The target was an Hpt domain-containing protein with the sequence: MAYLGEAIDAHLVRALGDDPELRRELRRAFLDSALAALDLMQRARCDANWRQAAERLKGLAATFHGDELITLADEAIAGVPGDPAIVRRIRRLLDEIDPAA

The starting antibody Fv, numbered sequentially along each chain, was: VH: QVQLQQSGSEMARPGASVKLPCKASGDISFDGVMHWVKQRHGHGPEWIGNIIPYFNVINYAEKFKNKVTLTVDRSSRTVYMHLSRLTSEDSAVYYCTRIRYTRYYAYWGQGTSLTVSS VL: DILMTQTPLSLPVSLGDQASISCRSSQNLLDSYGNNNLEWYLQRPGQSPKLLIYKVSNRASGVPDRFSGSGSGTDFTLKISRVEAEDLGIYYCFQYSLNSYTFGGGTKLEIK

Backbone model:
């Protein structure tokens, strides 16, 4: 089973070729964007804002077929807005990505 | 040779809108992150936001969220920064940059000097 | 936002002097991956900023070895061992912690 960081790297190699610095740049950009979406989920004041942030996270993951992150985002969309457990699970998954690797 | 081409000078009236281009040429991927930076005369640079064409994602600094819209035209390898409801506070040099393309150097446009005056 | 404070604001020197520029962040820049996300830029009059140092201490391509960077956490230093005329300008530190990108206010390196 591939880790999220490995899924990103494998997809980026297939899509963009052998450019390690571009892959590091996009890995960092993904992580920054995903954590921003997660922060918006944590601070959401209404159900719509929660779902919108989770949909953004799903869209990011879909770009490289990050199945585990897509699944967690779908659980957040379908689940209870504000659920701290799903936020912790998503954060744990994102922590697998080393932006400097 | 990598270049980020920007217009040199732009003039606008208060209340108007402007669209600032940044065209990438040379051996640089267009799928990477393009950042925009504002620098008022006598001040340090401020990060405005970025656009990530590969992920189809745009991020804005909170200060600029209601002032700036970033768009991309992949066919011309150009990113545009749209500034709305211009005031004199928007007079500045605006840079596009690949701050994080490679750890050995960064690429910066030459900057567009925007002047907003009556 | 993470605040980046540079000292001094102005640093008058003679050519050949050693120069030292400080940058302090309002928050620890050491992320959970062990990276200190700090860069240094030089901006000469009328020019865009130019990368000097990345990841605290690594010189960018073409940057002379008289430039060195050090520090960790919240305190970072750029040193120039022998100032040359081409080194004059405004120096900025830059942090890129996740979700945040901030430049320092600048330090002007100028002739006495």
């Amino acid at each position: 089973m591939a880790y999220l960081g490995e899924a990103i790297d494998a997809h980026l190699v297939r899509a963009l070729g052998d450019d390690p610095e571009l892959r590091r740049e996009l890995r960092r950009a993904f992580l920054d964007s995903a954590l921003a979406a997660l922060d918006l989920m944590q601070r959401a004041r209404c159900d719509a804002n929660w779902r919108q942030a989770a949909e953004r996270l799903k869209g990011l993951a879909a770009t490289f077929h990050g199945d585990e992150l897509i699944t967690l985002a779908d659980e957040a969309i379908a689940g209870v807005p504000g659920d701290p457990a799903i936020v912790r699970r998503i954060r744990r998954l994102l922590d697998e990505i080393d932006p400097a690797a | 040779q990598v270049q980020l081409q920007q217009s040199g000078s732009e003039m606008a009236r208060p209340g108007a809108s402007v669209k600032l281009p940044c065209k990438a040429s040379g051996d640089i991927s267009f799928d990477g992150v393009m950042h925009w930076v504002k620098q008022r005369h006598g001040h340090g640079p401020e990060w405005i936001g970025n656009i990530i064409p590969y992920f189809n994602v745009i991020n804005y600094a909170e200060k600029f969220k209601n002032k700036v819209t970033l768009t991309v035209d992949r066919s011309s390898r150009t990113v545009y920064m749209h500034l709305s409801r211009l005031t004199s506070e928007d007079s500045a040099v605006y840079y596009c940059t690949r701050i994080r393309y490679t750890r050995y150097y960064a690429y910066w446009g030459q900057g567009t000097s925007l002047t907003v005056s009556s | 936002d993470i605040l980046m404070t540079q000292t001094p604001l102005s640093l008058p020197v003679s050519l050949g002097d050693q120069a030292s520029i400080s940058c302090r962040s309002s928050q620890n820049l050491l992320d959970s991956y062990g990276n200190n996300n700090l860069e240094w830029y030089l901006q000469r009059p009328g020019q865009s900023p130019k990368l000097l140092i990345y990841k605290v201490s690594n010189r960018a391509s073409g940057v002379p070895d008289r430039f060195s960077g050090s520090g960790s956490g919240t305190d970072f230093t750029l040193k120039i061992s022998r100032v040359e005329a081409e080194d004059l300008g405004i120096y900025y530190c830059f942090q890129y912690s996740l979700n945040s990108y901030t430049f320092g206010g600048g330090t002007k390196l100028e002739i006495k």

All structures and effects were computational: a prediction, not an assay, decided each outcome.

Per the model, heavy-chain Ser29Phe/Arg100Ile with light-chain Tyr96Leu probably impaired recognition of the target severely. In the starting antibody, heavy-chain Ser29 lay against target Leu22, heavy-chain Arg100 sat near the like-charged target Arg28, and light-chain Tyr96 met that arginine through packing and a backbone hydrogen bond. The new design could not be placed reliably, so contacts did not explain the loss. The starting antibody remained the working design.

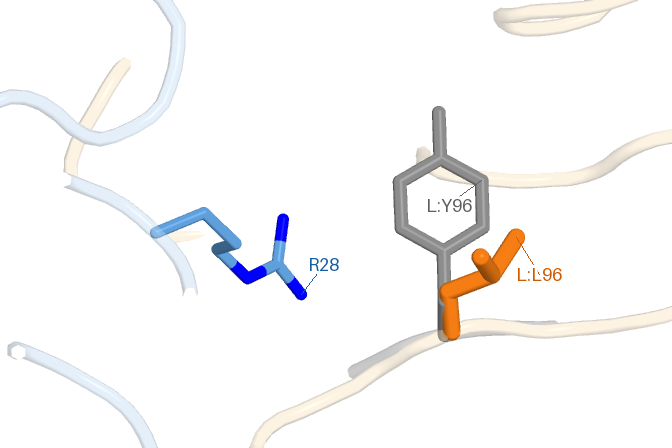
Light-chain Tyr96Leu is overlaid on the earlier pose beside target Arg28, with the old side chain gray, the new one orange and the target blue. Throughout, dashed lines are the polar contacts of just the one model drawn; the text follows the consensus of the predictions, so the two can differ.

Given heavy-chain Val33Ser/Val57Ile/Thr102Ile and light-chain Asn37Ser, the model expected greatly diminished binding. Heavy-chain Val33 had contacted target Glu25, including through a backbone hydrogen bond, and heavy-chain Val57 had rested on target Leu60. The other two positions had made little contact. No dependable complex emerged to show which replacement mattered.

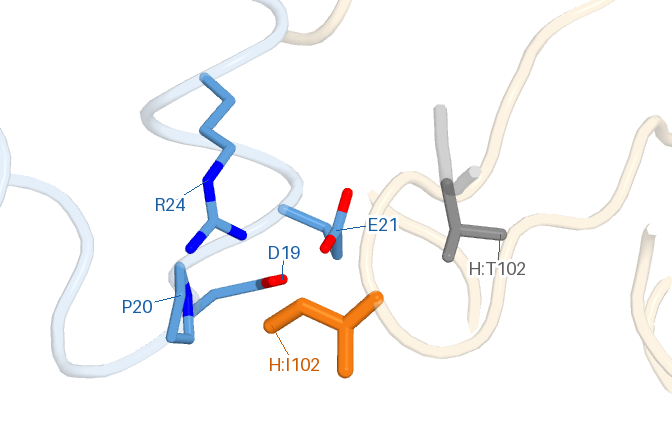
Heavy-chain Thr102Ile is overlaid on the earlier pose near target Asp19, Pro20, Glu21 and Arg24.

In this binder, heavy-chain Ile52His/Tyr54Phe/Ile99Ala with light-chain Asp31Leu sharply reduced predicted binding. Heavy-chain Ile52 had packed against target Ala29, while heavy-chain Tyr54 had covered a largely nonpolar patch and hydrogen-bonded to target His11. Phenylalanine lacks tyrosine's hydroxyl, and histidine is more polar than isoleucine, but the new pose was too uncertain to support either explanation.

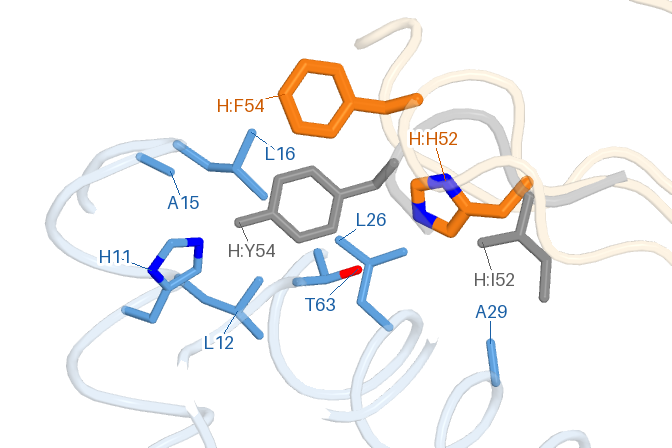
Heavy-chain Ile52His/Tyr54Phe is overlaid on the earlier pose among target His11, Leu12, Leu16, Leu26 and Ala29.

In brief, the prediction for heavy-chain Ile52Pro/Arg98Phe/Arg100His/Tyr101His was far worse. The design gave up the salt bridge from heavy-chain Arg98 to target Glu25 and put a backbone-constraining proline where isoleucine had met target Ala29. With four replacements and no reliable pose, the cause stayed unresolved.

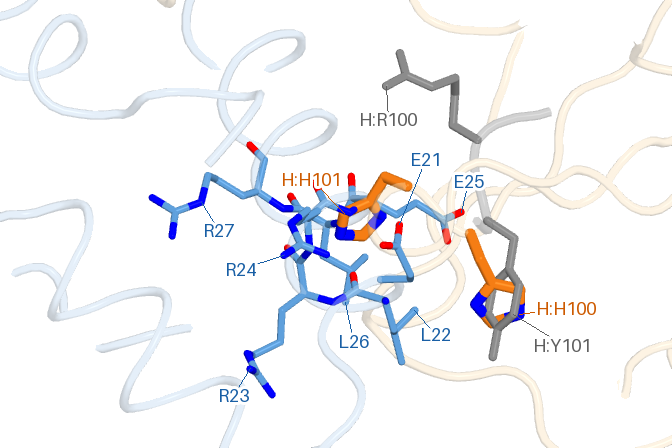
Heavy-chain Arg100His/Tyr101His is overlaid on the earlier pose along target Glu21 to Arg27.

What heavy-chain Gly32Met/Arg100Thr produced was much weaker predicted binding. Heavy-chain Gly32 had grazed target Leu22, Glu25 and Leu26, so methionine may have lacked room. Threonine removed a positive charge near target Arg28, but the model found no convincing arrangement in which to judge either change.

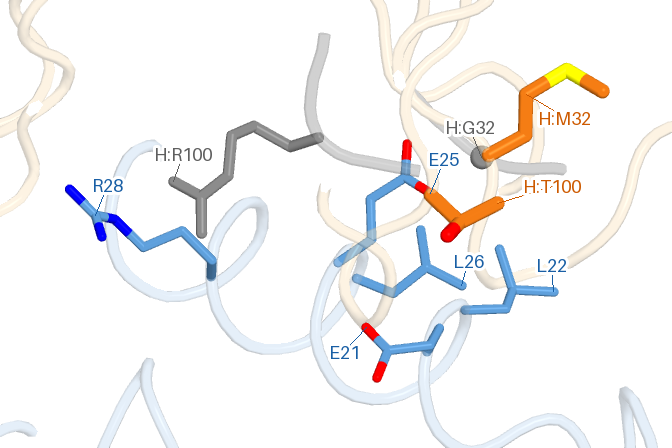
Heavy-chain Gly32Met/Arg100Thr is overlaid on the earlier pose near target Leu22, Glu25, Leu26 and Arg28.

According to the model, heavy-chain Arg98Lys/Arg103Leu with light-chain Tyr101Lys probably caused a large loss of recognition. Although leucine removed a like charge near target Arg24, neither new heavy-chain residue kept a stable contact, and the salt bridge to target Glu25 disappeared. The antibody adopted a different pose, in which light-chain residue 101 no longer hydrogen-bonded to target Asp32 and merely skimmed target Arg14 to Gly17.

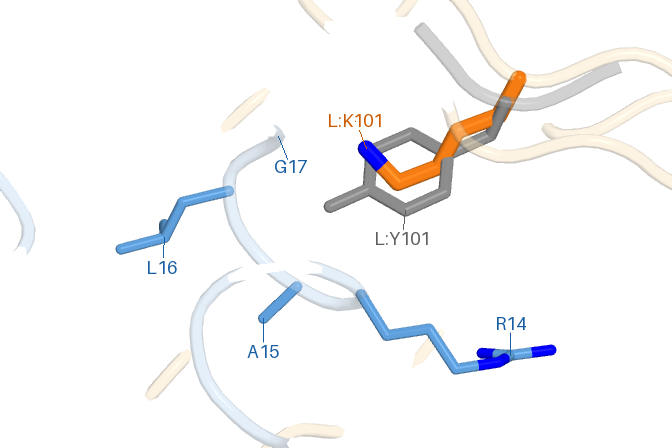
Light-chain Tyr101Lys appears near target Arg14, Ala15, Leu16 and Gly17, with the old binder overlaid on the new pose.

Given heavy-chain Arg103His and light-chain Tyr33Asn, binding was expected to diminish. Light-chain Tyr33 had hydrogen-bonded to the backbone of target Leu94 and Ile97 and lain across the neighboring residues. The shorter asparagine only brushed target Pro99, and the new histidine scarcely reached target Glu21. Light-chain Tyr96 also lost its hold on target Arg28. The missing aromatic surface plausibly contributed, although its effect was not isolated.

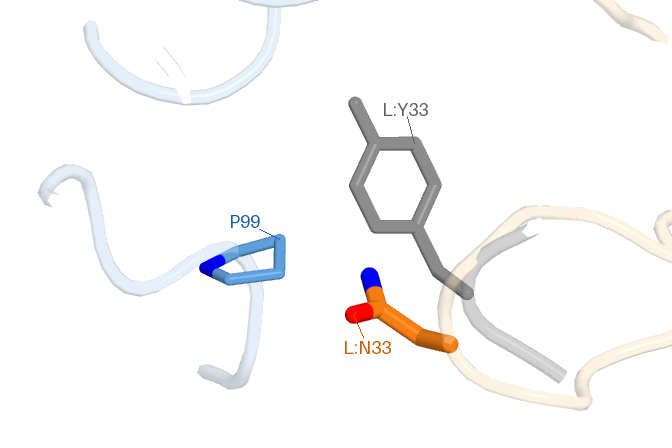
Light-chain Tyr33Asn appears beside target Pro99, with the old binder overlaid on the new pose.

In this binder, heavy-chain Gly32His with light-chain Asn37Thr greatly reduced computed binding. Both original residues had touched the target only lightly, and no trustworthy pose was obtained. Both designs that enlarged heavy-chain Gly32 had now fared badly, consistent with limited space or a need for glycine's flexibility, though each carried another replacement.

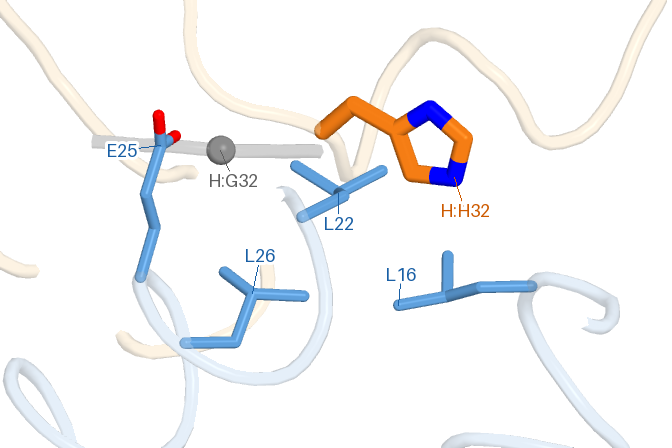
Heavy-chain Gly32His is shown with target Leu16, Leu22, Glu25 and Leu26.

In a word, the predicted result of heavy-chain Val57Asp with light-chain Tyr96Asp was better. Heavy-chain Asp57 kept valine's contact with target Leu60 while adding a hydrogen bond to target Ser33 and a salt bridge to target Arg56. Light-chain Asp96 retained the backbone hydrogen bond to target Arg28 and exchanged packing for a salt bridge. Pairing carboxylates with target arginines was the likely benefit, though the two contributions could not be separated. This became the working design.

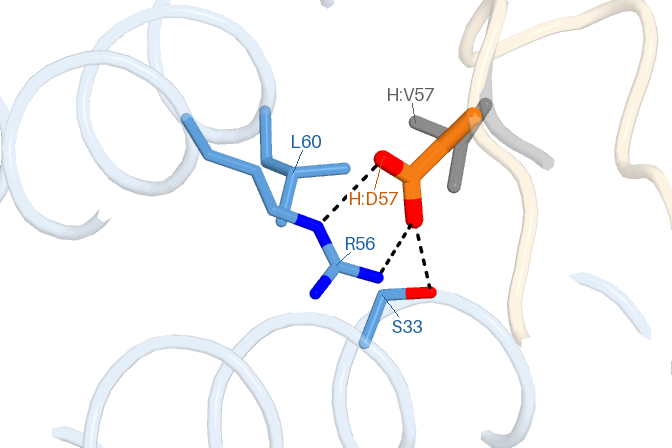
Heavy-chain Val57Asp is shown with target Ser33, Arg56 and Leu60.

What heavy-chain Ile58Ala/Arg98Asn with light-chain Tyr33Asn yielded was weaker modelled binding. Heavy-chain Ala58 preserved the backbone hydrogen bond to target Arg56, but heavy-chain Asn98 lost the salt bridge to target Glu25. Light-chain Asn33 traded broad packing for contact and a hydrogen bond at target Ala100. Gains elsewhere, including a hydrogen bond from light-chain Ser32 to target Asp98, apparently did not compensate.

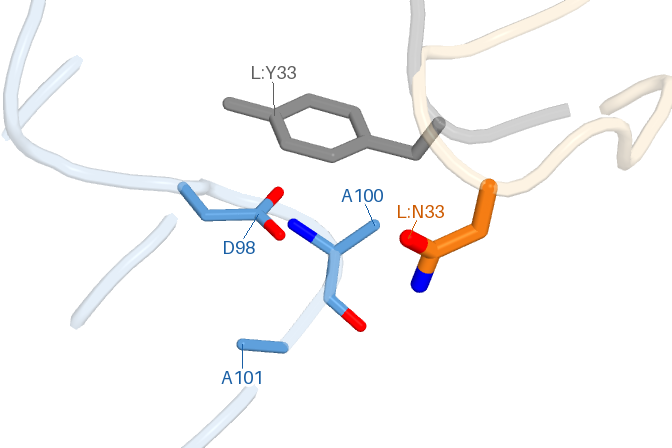
Light-chain Tyr33Asn appears near target Asp98, Ala100 and Ala101, with the old binder overlaid on the new pose.

Per the model, heavy-chain Asp57Glu with light-chain Asn35Gln probably impaired recognition. Glutamate kept the polar bonds to target Ser33 and Arg56 but no longer rested on Leu60, and nearby heavy-chain Ile52, Phe55 and Ile58 also lost contacts. The light-chain position was peripheral before and after. The extra methylene may therefore have displaced the heavy-chain loop, suggesting that length mattered alongside charge.

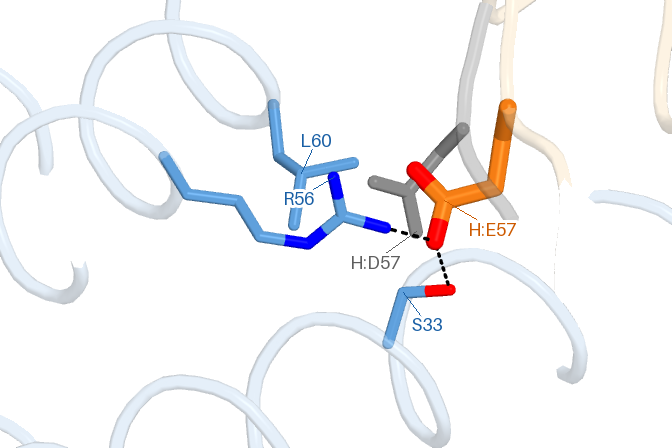
Heavy-chain Asp57Glu is shown with target Ser33, Arg56 and Leu60.

Given heavy-chain Asp57Val and light-chain Tyr33Arg/Asp96Tyr/Tyr101Phe, the model expected diminished binding. Reverting the aspartates removed their salt bridges to target Arg56 and Arg28. Light-chain Arg33 formed a new one with target Asp98 but covered less of the surrounding segment than tyrosine had. Light-chain Phe101, lacking a hydroxyl, lost the hydrogen bond to target Asp32. Together these losses seemed to outweigh the new charge pair.

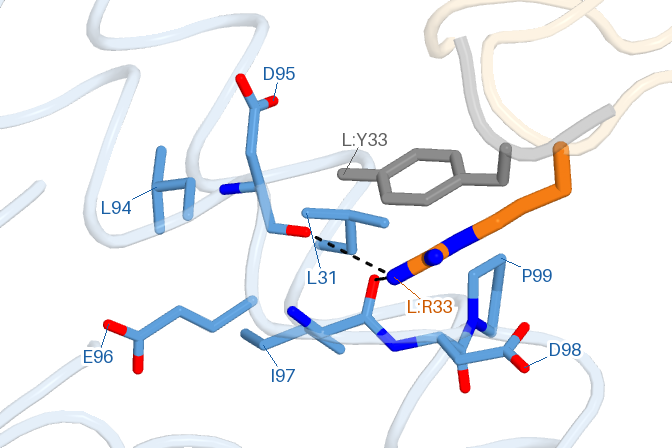
Light-chain Tyr33Arg is shown with target Leu31 and Leu94 to Pro99.

In this binder, heavy-chain Asp31Ser/Tyr54Asp/Tyr101Phe reduced predicted binding drastically. Heavy-chain Tyr54 had hydrogen-bonded to target His11 and covered target Leu12, Ala15, Leu16, Leu26 and Thr63, whereas aspartate only grazed target Arg56. The other new residues made no lasting contact, the pose shifted, and heavy-chain Phe55 left target Leu26 and Phe30. The cost of burying a charge among leucines was a plausible cause.

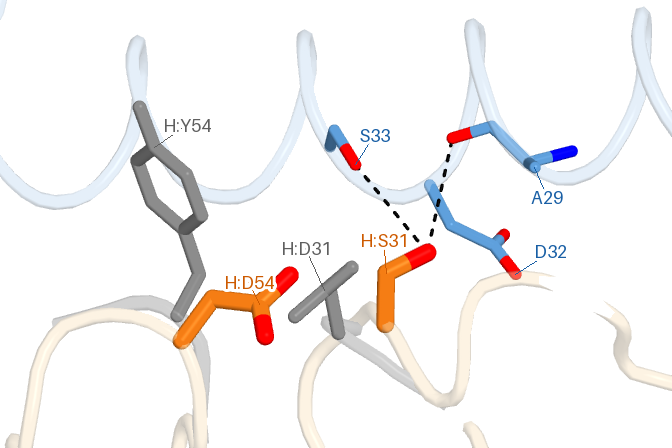
Heavy-chain Asp31Ser/Tyr54Asp appears with target Ala29, Asp32 and Ser33, with the old binder overlaid on the new pose.

Summed up in a word, the prediction for heavy-chain Tyr54Val with light-chain Ser32Tyr/Asp96Tyr was better. Valine, unlike aspartate, stayed on the nonpolar patch, contacting target His11, Leu12 and Leu26. Light-chain Tyr32 reached where serine had not, lying against target Leu35 and hydrogen-bonding to target Asp95. Light-chain Tyr96 made no stable contact, but light-chain Asp31 took over the salt bridge to target Arg28. These gains may have offset the loss of some packing by heavy-chain Phe55. All three replacements entered the working design.

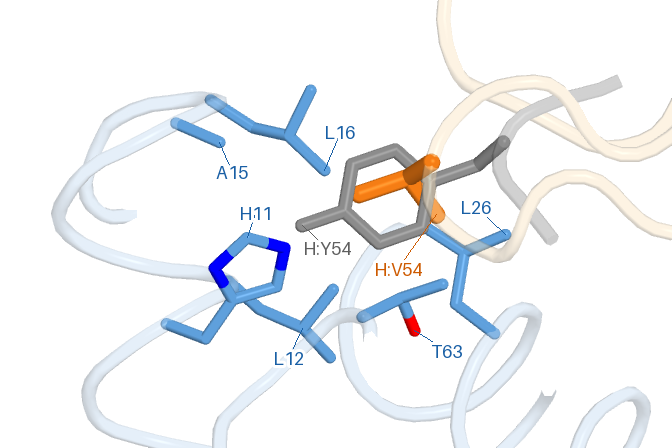
Heavy-chain Tyr54Val is shown with target His11, Leu12, Ala15, Leu16, Leu26 and Thr63.

What heavy-chain Arg98Asn/Tyr101Ile with light-chain Asn35Asp/Asn99His produced was tighter predicted binding. Light-chain His99 kept asparagine's hydrogen bond to target Ser33, added bonds to the backbone of target Ala29 and Ser33, and packed against both and target Asp32. Heavy-chain Asn98 and light-chain Asp35 had no persistent contacts. Target Glu25 lost its bonds to heavy-chain Val33, Arg98 and Arg100 but gained hydrogen bonds with heavy-chain Ile101 and Thr102, and the isoleucine preserved packing on target Arg28. This rearrangement may explain why Arg98Asn was tolerated here. The working design took on all four replacements.

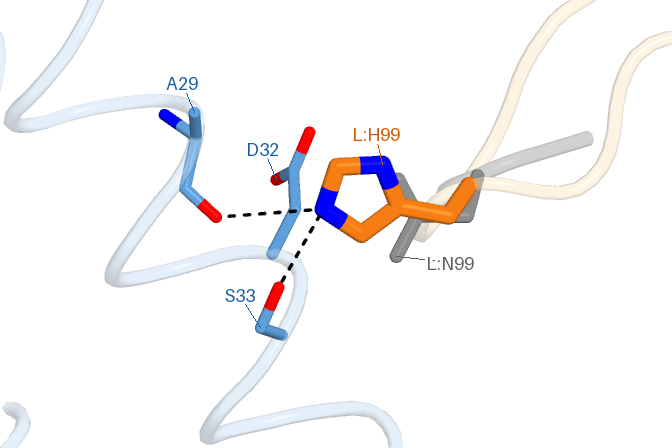
Light-chain Asn99His is shown with target Ala29, Asp32 and Ser33.

Per the model, heavy-chain Ile52Thr with light-chain His99Asn probably impaired recognition. The smaller, more polar threonine only skimmed target Leu26 and Ala29. Asparagine retained a hydrogen bond to target Ser33 but lost histidine's packing and bonds to the target backbone. Both replacements loosened the fit around target Ala29, which new hydrogen bonds from heavy-chain Ile58 and Asn59 apparently did not make up for.

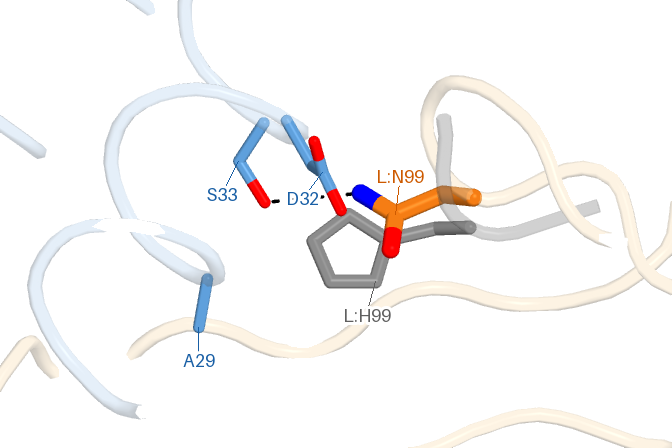
Light-chain His99Asn is shown with target Ala29, Asp32 and Ser33.

Given heavy-chain Val54Tyr and light-chain Tyr32Ser/His99Asn, the model expected greatly diminished binding. Heavy-chain Tyr54 recovered its broad footprint, but light-chain Ser32 lost target Leu35 and Asp95, and light-chain Asn99 made only glancing contacts. Heavy-chain Ile101 and Thr102 also lost their backbone hydrogen bonds to target Glu25. Wider coverage of one patch seemed unable to replace attachments spread across both chains.

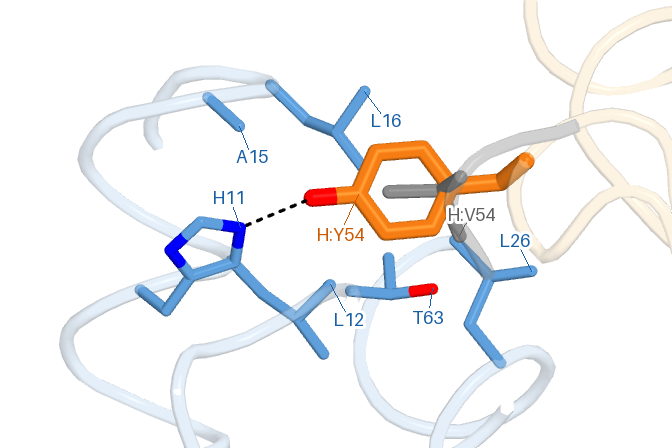
Heavy-chain Val54Tyr is shown with target His11, Leu12, Ala15, Leu16, Leu26 and Thr63.

The best design overall carried heavy-chain Tyr54Val/Val57Asp/Arg98Asn/Tyr101Ile and light-chain Ser32Tyr/Asn35Asp/Asn99His. It was predicted to bind far better than the starting antibody, with a confidently modelled interface. Its sequence was: VH: QVQLQQSGSEMARPGASVKLPCKASGDISFDGVMHWVKQRHGHGPEWIGNIIPVFNDINYAEKFKNKVTLTVDRSSRTVYMHLSRLTSEDSAVYYCTNIRITRYYAYWGQGTSLTVSS VL: DILMTQTPLSLPVSLGDQASISCRSSQNLLDYYGDNNLEWYLQRPGQSPKLLIYKVSNRASGVPDRFSGSGSGTDFTLKISRVEAEDLGIYYCFQYSLHSYTFGGGTKLEIK

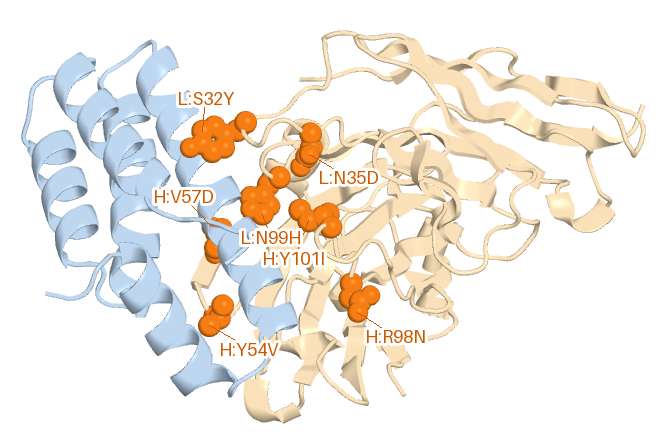
The final complex is shown with the target pale blue, the binder pale orange and side chains differing from the start as orange spheres.

The predictions favored a binder that combined nonpolar packing on the target's helices with partners for their charged residues. In the heavy chain, this meant hydrophobic side chains at Ile52, Val54 and Phe55, against target Ala29, Leu12, Leu26 and Phe30. Beside them, the short acidic Asp57 engaged target Ser33, Arg56 and Leu60 at once. Heavy-chain Ile101 and Thr102 supplied hydrogen bonds to target Glu25, and heavy-chain Arg103 paired with target Glu21.

In the light chain, the favored designs offered target Arg28 a carboxylate, first from position 96 and later from Asp31. Rings able both to pack and to hydrogen-bond suited the remaining sites: light-chain Tyr32 at target Leu35 and Asp95, light-chain Tyr33 at target Leu31, Asp32 and Pro99, and light-chain His99 at target Ala29 and Ser33.

The predictions disfavored designs with bulk at heavy-chain position 32, loss of isoleucine at 52, an acid at 54 or a longer acid at 57, and those that removed light-chain Tyr32, Tyr33, His99 or Tyr101. Because every design combined replacements, these preferences remained inferences about individual positions.